Shaping an antibody against a Caulobacter attachment protein

The target is an attachment protein from an unclassified Caulobacter, and the sequence used here may be a single domain of it. The binder is an antibody Fv, made of heavy-chain and light-chain variable domains.

Target sequence: MRQDERTLVVTADGVQARVFEEARRGGHLIEHTDWLEDLHSKSGHDSAVRGTHGRHGESGADKAEAAFLGKLCDRLDALMTAESFDALILIAPPRALGVLREKMAKGLHQRLALDEAHDRVDATAEALTKIIRDLRQAKA

Starting design: VH: QVQLQESGPGLVAPSQSLSITCTVSGFSLADTTLNWVRQPPGKGLEWLGMIRIYGRTYYNSALKSRLSISKDNSKSQVFLKMNSLHTDDTARYYCARDPAIVMKYWGQGTTLTVSS VL: DIVLTQSPASLSASVGETVTITCRASGNIKRLVAWYQQKQGKSPQLLVYYASNLNDGVPSRFSGSGSGTQYSLKINSLQPEDFGSYYCQHLTPPQYTFGGGTKLEIK

A model of the two together, with the target as the first chain:
Amino acid sequence: MRQDERTLVVTADGVQARVFEEARRGGHLIEHTDWLEDLHSKSGHDSAVRGTHGRHGESGADKAEAAFLGKLCDRLDALMTAESFDALILIAPPRALGVLREKMAKGLHQRLALDEAHDRVDATAEALTKIIRDLRQAKA
Amino acid sequence: QVQLQESGPGLVAPSQSLSITCTVSGFSLADTTLNWVRQPPGKGLEWLGMIRIYGRTYYNSALKSRLSISKDNSKSQVFLKMNSLHTDDTARYYCARDPAIVMKYWGQGTTLTVSS
Amino acid sequence: DIVLTQSPASLSASVGETVTITCRASGNIKRLVAWYQQKQGKSPQLLVYYASNLNDGVPSRFSGSGSGTQYSLKINSLQPEDFGSYYCQHLTPPQYTFGGGTKLEIK
């Protein structure tokens, strides 16, 4: 079994995301904030758009979220290849996770090792290490 | 805010060695990949190599035997060394920051002339 | 090693025209393609990354496309400031090879 499997670990919601490197299975997570540079631009995180949630019909917040999550999928696909990751773990609230799974290219989806429908964008690398360990045990 | 500045010897004789320094500010070298690129006068861009965040290096295969890239994160410096210089190594040398699998931020470059 | 063949090597066009520059890879580079503009005497500037994403501040008249081994940069409605040199680059490890370049000149 591959102890040296490199995993890209992603936490996201509809407006922000964080990526972490797991260099070997079960190892220490290292956050790479520079890898998501420009995804958090104001065009993708307009706070006025977030404030439209109570309106009827198609909302600007839904469109901004979809645009952000689409850009995130493209970035994840690029990172998986350029940084030679073998597997992807994706942790996001149910709605955002659904959008991400819908927008993923087939090749990226095939490398999705685990997902969890939970908002953990504020979790530390240490906390995520434990969460991933528990997720893997539950699936074993 | 992100700045990269190359510095080097300017003029070097053939068969000698080159050392060029890229000094950076506005970001941490521990968090990004740094690339070296050169451009001979009137010619195109040639990628030389890179150093990743954990120190792993990759080199242009045609030049690999002559190149060495290293860094000092605490000094915010990346170093390019090239041995056995030829007149064909005359070029403008750039360093470039690669925060997301693309060389987005470039220094202004420094010129190396290899001449007797 | 993956070889990039960029074409054409030079191109003459008038302001207001639409031009397309192509980049063909000798193997699948999985959209890890960037495009750069370089004005004479200046450092290269990123236009497009991951085949089709515009860098911040790049005018919308620029667009990138492609997949697999075939990639293109399109410039709609050329402006005087668009003349210069253009390079494609793949970022598929272990090499980050540039194409040979395209010099875009005013007709």

The site has two main parts. One runs from I30 to D38 through loop and short helix and is rich in acidic residues. The other is a helix carrying R75, A78, L79, T81, A82 and E83. The strand residues R6 and E21 lie at the edge.

Residues are numbered sequentially along each chain, not by an antibody scheme. Antibody residues are marked heavy-chain or light-chain, and unmarked ones belong to the target. Every structure and every effect on binding described here comes from a computer prediction, not from an experiment. Each mutant is made from, and compared with, the best design so far, called the incumbent.

1. What does light-chain Y96K, in CDR-L3, do to the starting design? The mutant is predicted to bind far more tightly and becomes the incumbent. Neither tyrosine nor lysine makes a steady contact with the target, so the changes appear elsewhere. Heavy-chain T32 and the backbone of heavy-chain A100 gain hydrogen bonds to D34, and light-chain D56 no longer sits close to the like-charged D38. Heavy-chain R97 gives up its salt bridge to D34, and heavy-chain I101 leaves A78. The lysine may reseat the neighbouring loops or suit the acidic site from a distance, but the contacts do not settle the cause.

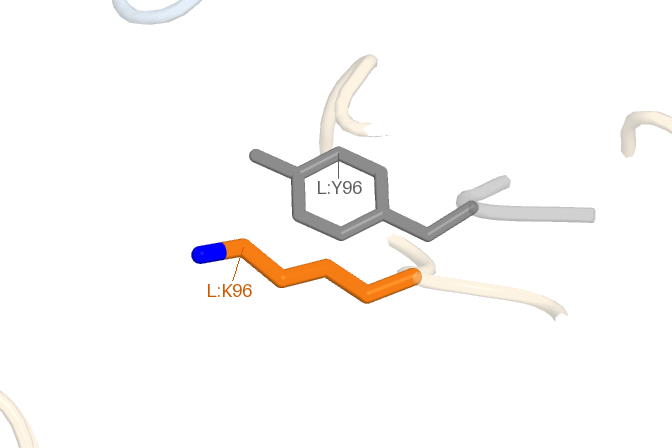
Light-chain Y96K, with the old side chain in gray and the new in orange; target residues, blue in these close-ups, are too distant to appear here. Each close-up shows one of several predicted models, with close polar atoms joined by dashes; the text goes by what most predictions agree on, which may be fewer bonds.

2. How do heavy-chain I53V, heavy-chain K104Y and light-chain Y50L fare together? They come out far behind in the prediction, and the incumbent stays. In the incumbent, heavy-chain I53 rests against H32, heavy-chain K104 forms a salt bridge with D38, and light-chain Y50 lies against R75 and A78 while hydrogen bonding to R75. The mutant cannot be placed reliably on the target. Shortening the isoleucine, removing the charge or losing the aromatic ring could each contribute, and this mutant cannot separate them.

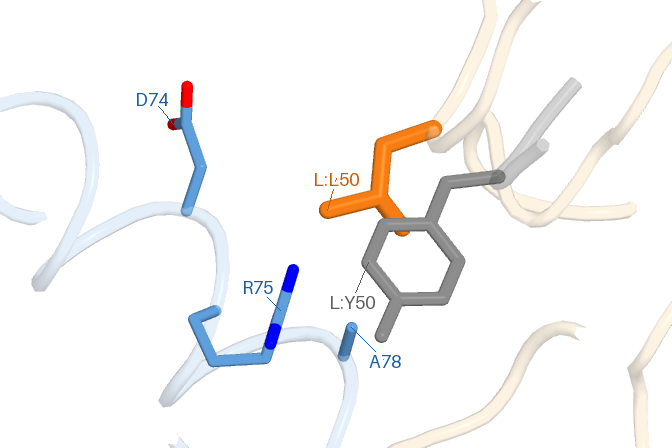
Light-chain Y50L, shown with target residues D74, R75 and A78.

3. What happens when heavy-chain Y105F removes a hydroxyl from CDR-H3? The mutation is predicted to be harmful and is dropped. The tyrosine only grazes E37 and D38, and the phenylalanine only grazes E37. Heavy-chain I101 returns to A78, but heavy-chain K104 loses its salt bridge with D38. A plausible reading is that the polar tip suits this acidic patch and helps keep the neighbouring lysine in position.

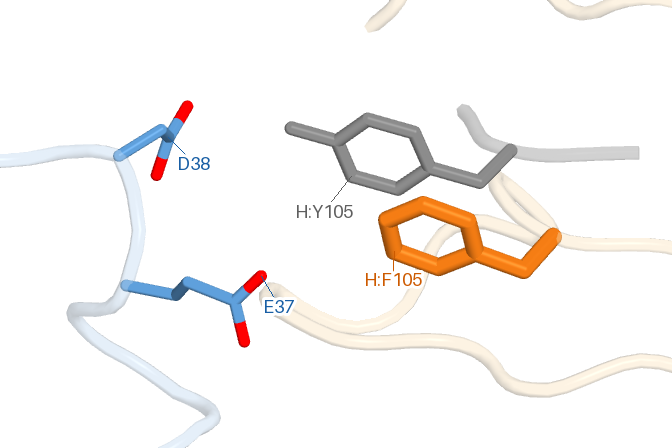
Heavy-chain Y105F, shown with target residues E37 and D38.

4. What is the effect of light-chain Y50S, in CDR-L2, on its own? This mutant is predicted to bind far more weakly and is set aside. Its position on the target becomes uncertain, so there are no dependable new contacts to read. Serine keeps a hydroxyl but has neither the reach nor the flat surface with which tyrosine covers R75 and A78. The ring therefore seems important, and its loss may also have hurt the leucine-bearing mutant 2.

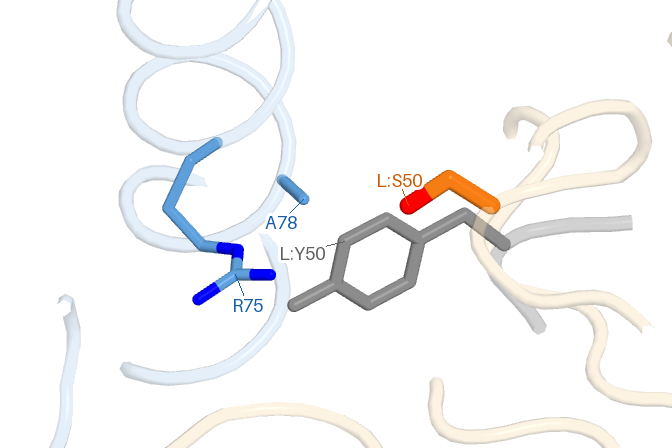
Light-chain Y50S, shown with target residues R75 and A78.

5. What does a proline bring to CDR-L3 in light-chain T92P? The mutant is a better predicted binder and takes over as the incumbent. The threonine has no steady target contact, whereas the proline settles against A82, replacing light-chain P93 there. Across the interface, heavy-chain P99 gains contact with D34 and heavy-chain A100 with W35. A compact nonpolar ring is a reasonable partner for an alanine, and proline may also stiffen the loop in a useful shape.

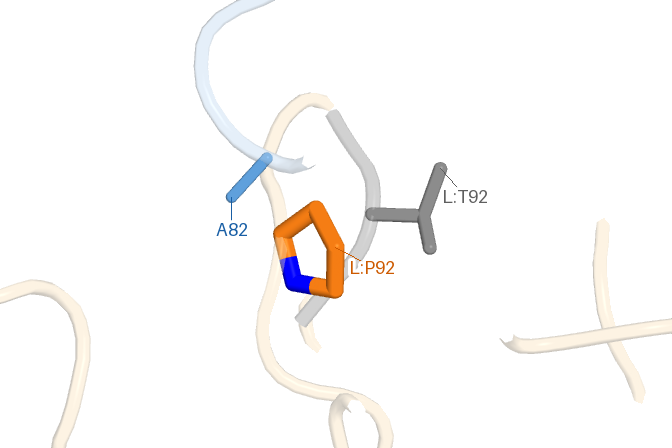
Light-chain T92P, shown with target residue A82.

6. Does the longer acid of heavy-chain D31E, in CDR-H1, make a difference? The mutation is predicted to be harmless but no help, so it is not kept. Both side chains merely brush T33 and D34, which probably explains why length matters little. Light-chain Y50 also loses its hydrogen bond to R75 without an evident cost, suggesting that its ring matters more than that bond.

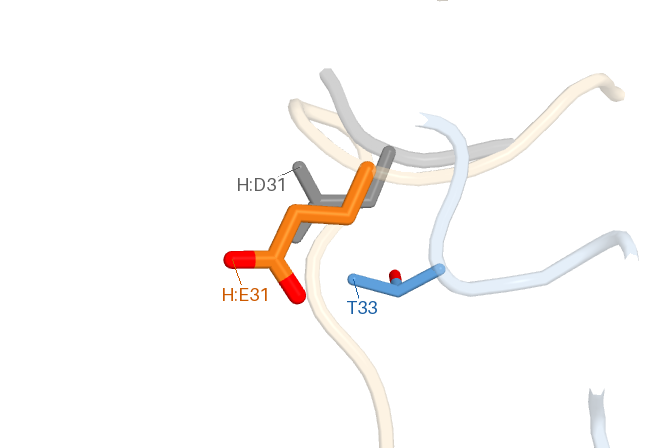
Heavy-chain D31E, shown with target residue T33.

7. What if heavy-chain D31E is combined with heavy-chain T32Y and light-chain N55A? The combination is a far poorer predicted binder, and the incumbent holds. Heavy-chain position 31 still only skims T33 and D34, and light-chain position 55 has no steady contact before or after. Heavy-chain T32 hydrogen bonds to D34, while the tyrosine instead presses against D34 and E37. Heavy-chain P99 loses contact with D34, and heavy-chain Y105 loses a hydrogen bond to E37 that it makes in the incumbent. Since heavy-chain D31E was neutral alone, crowding by the new tyrosine is the likeliest cause, though an indirect effect of the light-chain alanine remains possible.

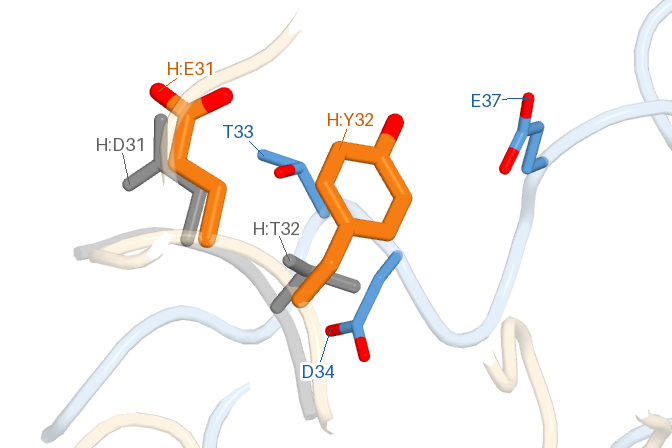
Heavy-chain T32Y and D31E, shown with target residues T33, D34 and E37.

8. How does heavy-chain Y54E, in CDR-H2, compare with the incumbent? It comes out about level in the prediction and is not carried forward. The tyrosine hydrogen bonded to E21 in the starting design but by now has only a glancing contact with it, and the glutamate has no steady contact at all. This ring appears to contribute little, which shows that a tyrosine's value depends on where it sits.

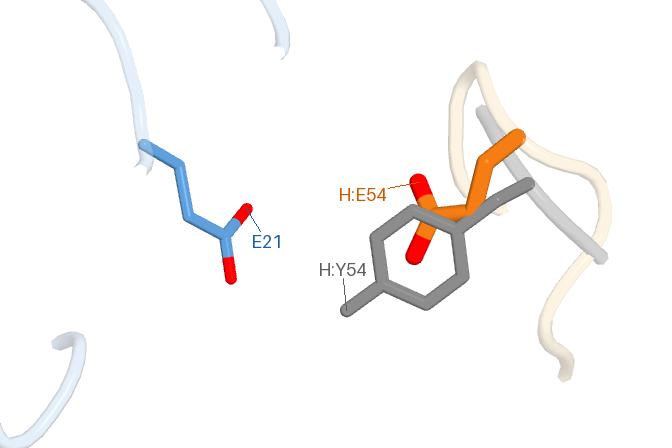
Heavy-chain Y54E, shown with target residue E21.

9. What comes of making heavy-chain R52Y, Y54D and P99A at once? The mutant is predicted to bind more tightly, and all three mutations enter the incumbent. At heavy-chain position 52, a salt bridge with E83 becomes a hydrogen bond from the tyrosine. Heavy-chain D54 lies against I30, where the old ring only grazed E21. Heavy-chain A99 keeps the proline's contact with E37 but not with D34. Heavy-chain D31 and T33 gain backbone hydrogen bonds to target T33 and D34 respectively, and heavy-chain I53 reaches I30. Against this, heavy-chain A100 leaves W35 and R75, and heavy-chain Y105 loses its bond to E37. The heavy-chain loops may fit the I30 to D34 stretch more closely, but no single mutation can take the credit.

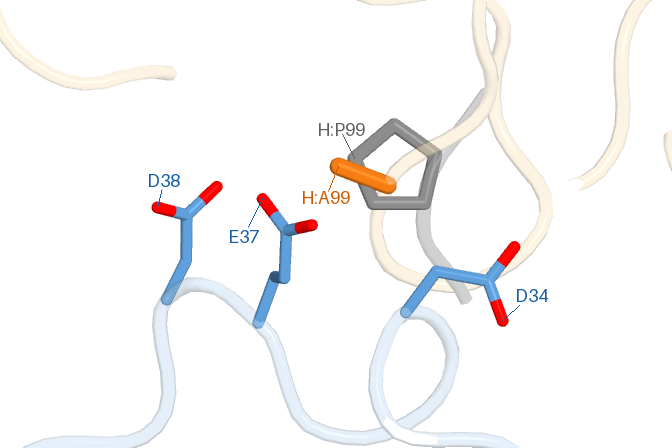
Heavy-chain P99A, shown with target residues D34, E37 and D38.

10. What follows from light-chain L32Y, a larger side chain in CDR-L1? The mutation is predicted to be very harmful and is discarded. The leucine nestles against A78, T81 and A82, and with tyrosine the prediction finds no convincing arrangement of the complex. These small residues probably let the helix come close to the antibody, leaving too little room for a long, rigid ring.

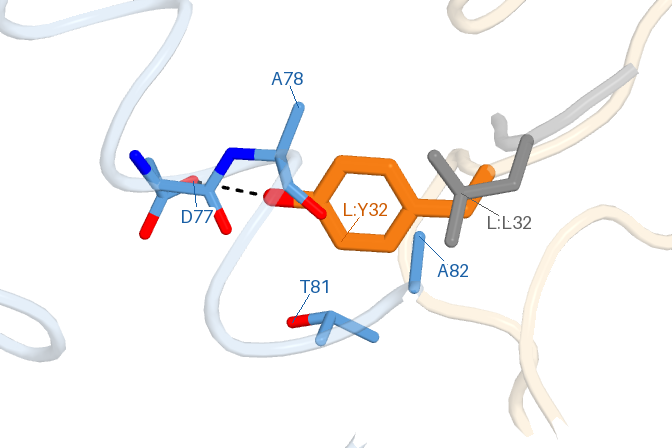
Light-chain L32Y, shown with target residues D77, A78, T81 and A82.

11. Where do heavy-chain D31N, heavy-chain Y52A and light-chain Y50S lead? This mutant is predicted to bind far more weakly, leaving the incumbent in place. Its placement is too uncertain to show whether the backbone hydrogen bond between heavy-chain position 31 and T33 survives. Alanine cannot reproduce the hydrogen bond from heavy-chain Y52 to E83, and serine again removes the ring over R75 and A78. Light-chain Y50S was very damaging alone in mutant 4 and may be explanation enough, so little can be inferred about the other two.

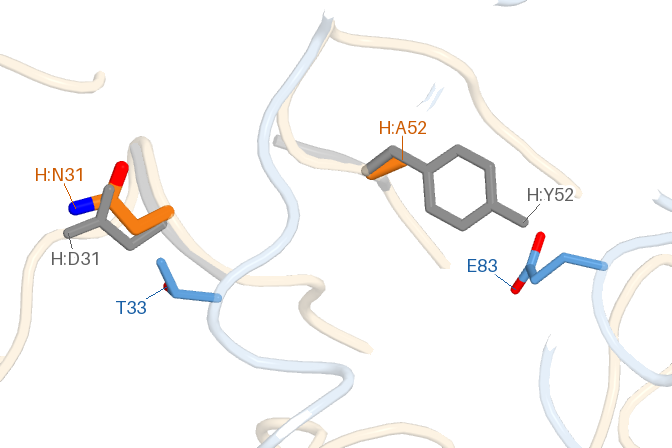
Heavy-chain D31N and Y52A, with the mutant laid onto the earlier design's pose beside target residues T33 and E83.

12. How does the interface respond to heavy-chain A99V, heavy-chain K104R and light-chain L32S? The mutant falls far behind in the prediction and is not kept. The valine touches D38 as well as E37. The arginine preserves the salt bridge with D38, though not the lysine's close packing, and light-chain D56 moves away from that like charge. The serine retains contact with A82 but loses A78 and T81. That loss is a plausible cause, although the mutations are not separated. Together with mutant 10, it suggests that light-chain position 32 needs a medium-sized nonpolar side chain.

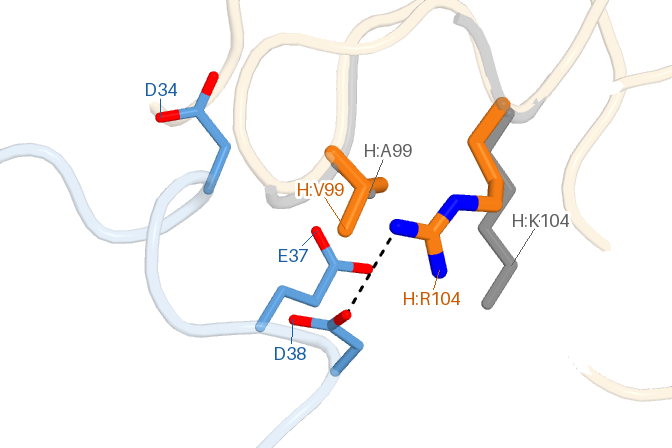
Heavy-chain A99V and K104R, shown with target residues D34, E37 and D38.

13. What does a polar side chain do in CDR-H2, with heavy-chain I53N? The mutation is predicted to be helpful, and the mutant becomes the incumbent. The isoleucine leans on I30 and H32, whereas the asparagine hydrogen bonds to the backbone of E31. A target loop can expose backbone groups that a hydrocarbon side chain cannot satisfy, and pairing with one seems to be worth more here than the lost packing.

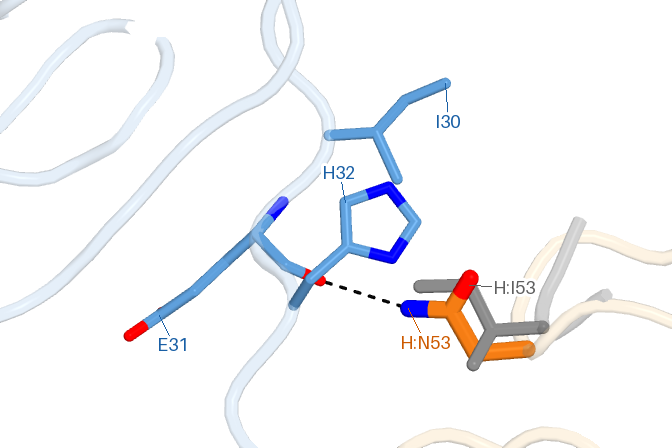
Heavy-chain I53N, shown with target residues I30, E31 and H32.

14. What changes with light-chain P92M? The mutant is predicted to bind about as tightly as the incumbent, which is retained. The methionine lies against T81 rather than A82, while light-chain P93 shifts from E83 to cover A82. The loop seems to exchange one set of contacts for a comparable one, so proline's rigidity is apparently not essential here.

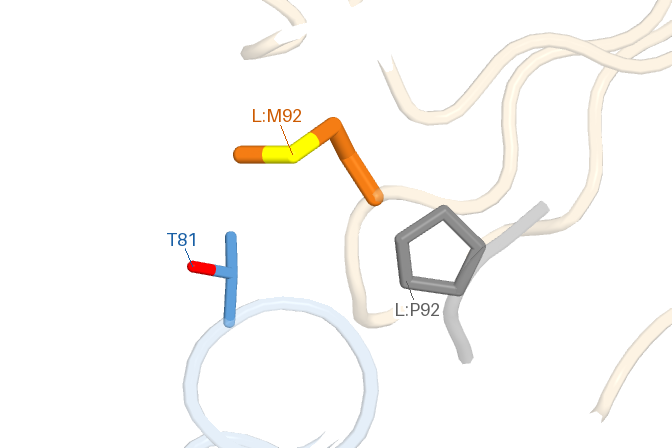
Light-chain P92M, with the old binder laid onto the new pose beside target residue T81.

15. What is the result of combining heavy-chain D31N, T32Y and Y52T? The mutant is a poorer predicted binder, and the incumbent stands. Heavy-chain position 31 loses its backbone hydrogen bond with T33 and only brushes D34. The new tyrosine rests on D34, which heavy-chain T32 only grazes in the incumbent, and heavy-chain T33 loses its backbone hydrogen bond to D34. Heavy-chain T52 has no steady contact, forfeiting the old ring's packing and hydrogen bond with E83. Heavy-chain A100 regains R75, evidently without making up the difference. Both the disturbed CDR-H1 and the loss of E83 may contribute.

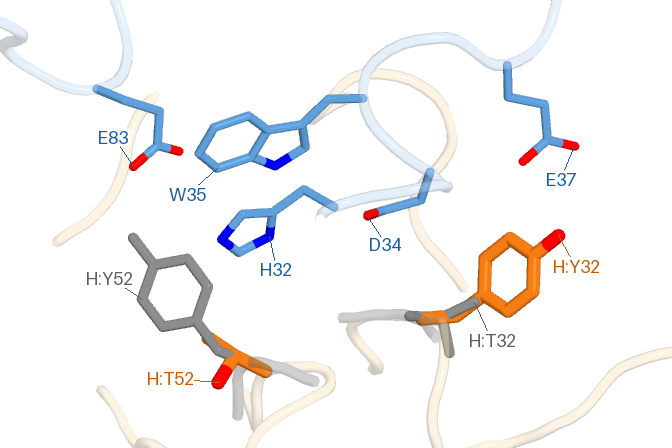
Heavy-chain Y52T and T32Y, shown with target residues H32, D34, W35, E37 and E83.

The best design overall is mutant 13, which carries light-chain T92P and Y96K with heavy-chain R52Y, I53N, Y54D and P99A. It is predicted to bind far more tightly than the starting design, and its interface is modelled with confidence.

Final design: VH: QVQLQESGPGLVAPSQSLSITCTVSGFSLADTTLNWVRQPPGKGLEWLGMIYNDGRTYYNSALKSRLSISKDNSKSQVFLKMNSLHTDDTARYYCARDAAIVMKYWGQGTTLTVSS VL: DIVLTQSPASLSASVGETVTITCRASGNIKRLVAWYQQKQGKSPQLLVYYASNLNDGVPSRFSGSGSGTQYSLKINSLQPEDFGSYYCQHLPPPQKTFGGGTKLEIK

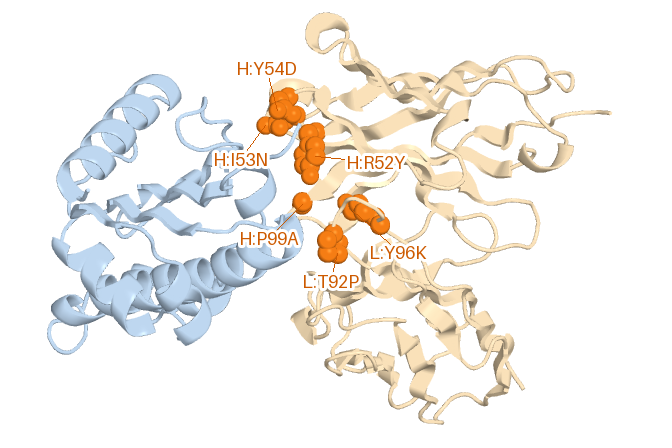
The whole final complex, with the target in pale blue, the antibody in pale orange and the side chains that differ from the start as orange spheres.

So what does this target want from a binder? Along the R75 to E83 helix, the predictions favor closely fitted packing: an aromatic ring at light-chain 50 over R75 and A78, a leucine at light-chain 32 against T81 and A82, and proline or methionine at light-chain 92. Heavy-chain I101 adds nonpolar contact with W35 and L79, and heavy-chain Y52 reaches E83 with both ring and hydroxyl, though neither was varied alone.

Along the I30 to D38 stretch, the predictions favor polar partners. These are an asparagine at heavy-chain 53 for the backbone of E31, backbone hydrogen bonds around T33 and D34, and a tyrosine rather than phenylalanine at heavy-chain 105. Positive charges at heavy-chain 97, 104 and 56 pair with E37, D38 and E21 respectively in the final model. Lysine at light-chain 96 is strongly favored despite making no steady contact.

The predictions argue against shrinking light-chain Y50 or enlarging light-chain L32. With less certainty, because these mutations came in groups, they also argue against a serine at light-chain 32, a bulky ring at heavy-chain 32 and a short side chain at heavy-chain 52.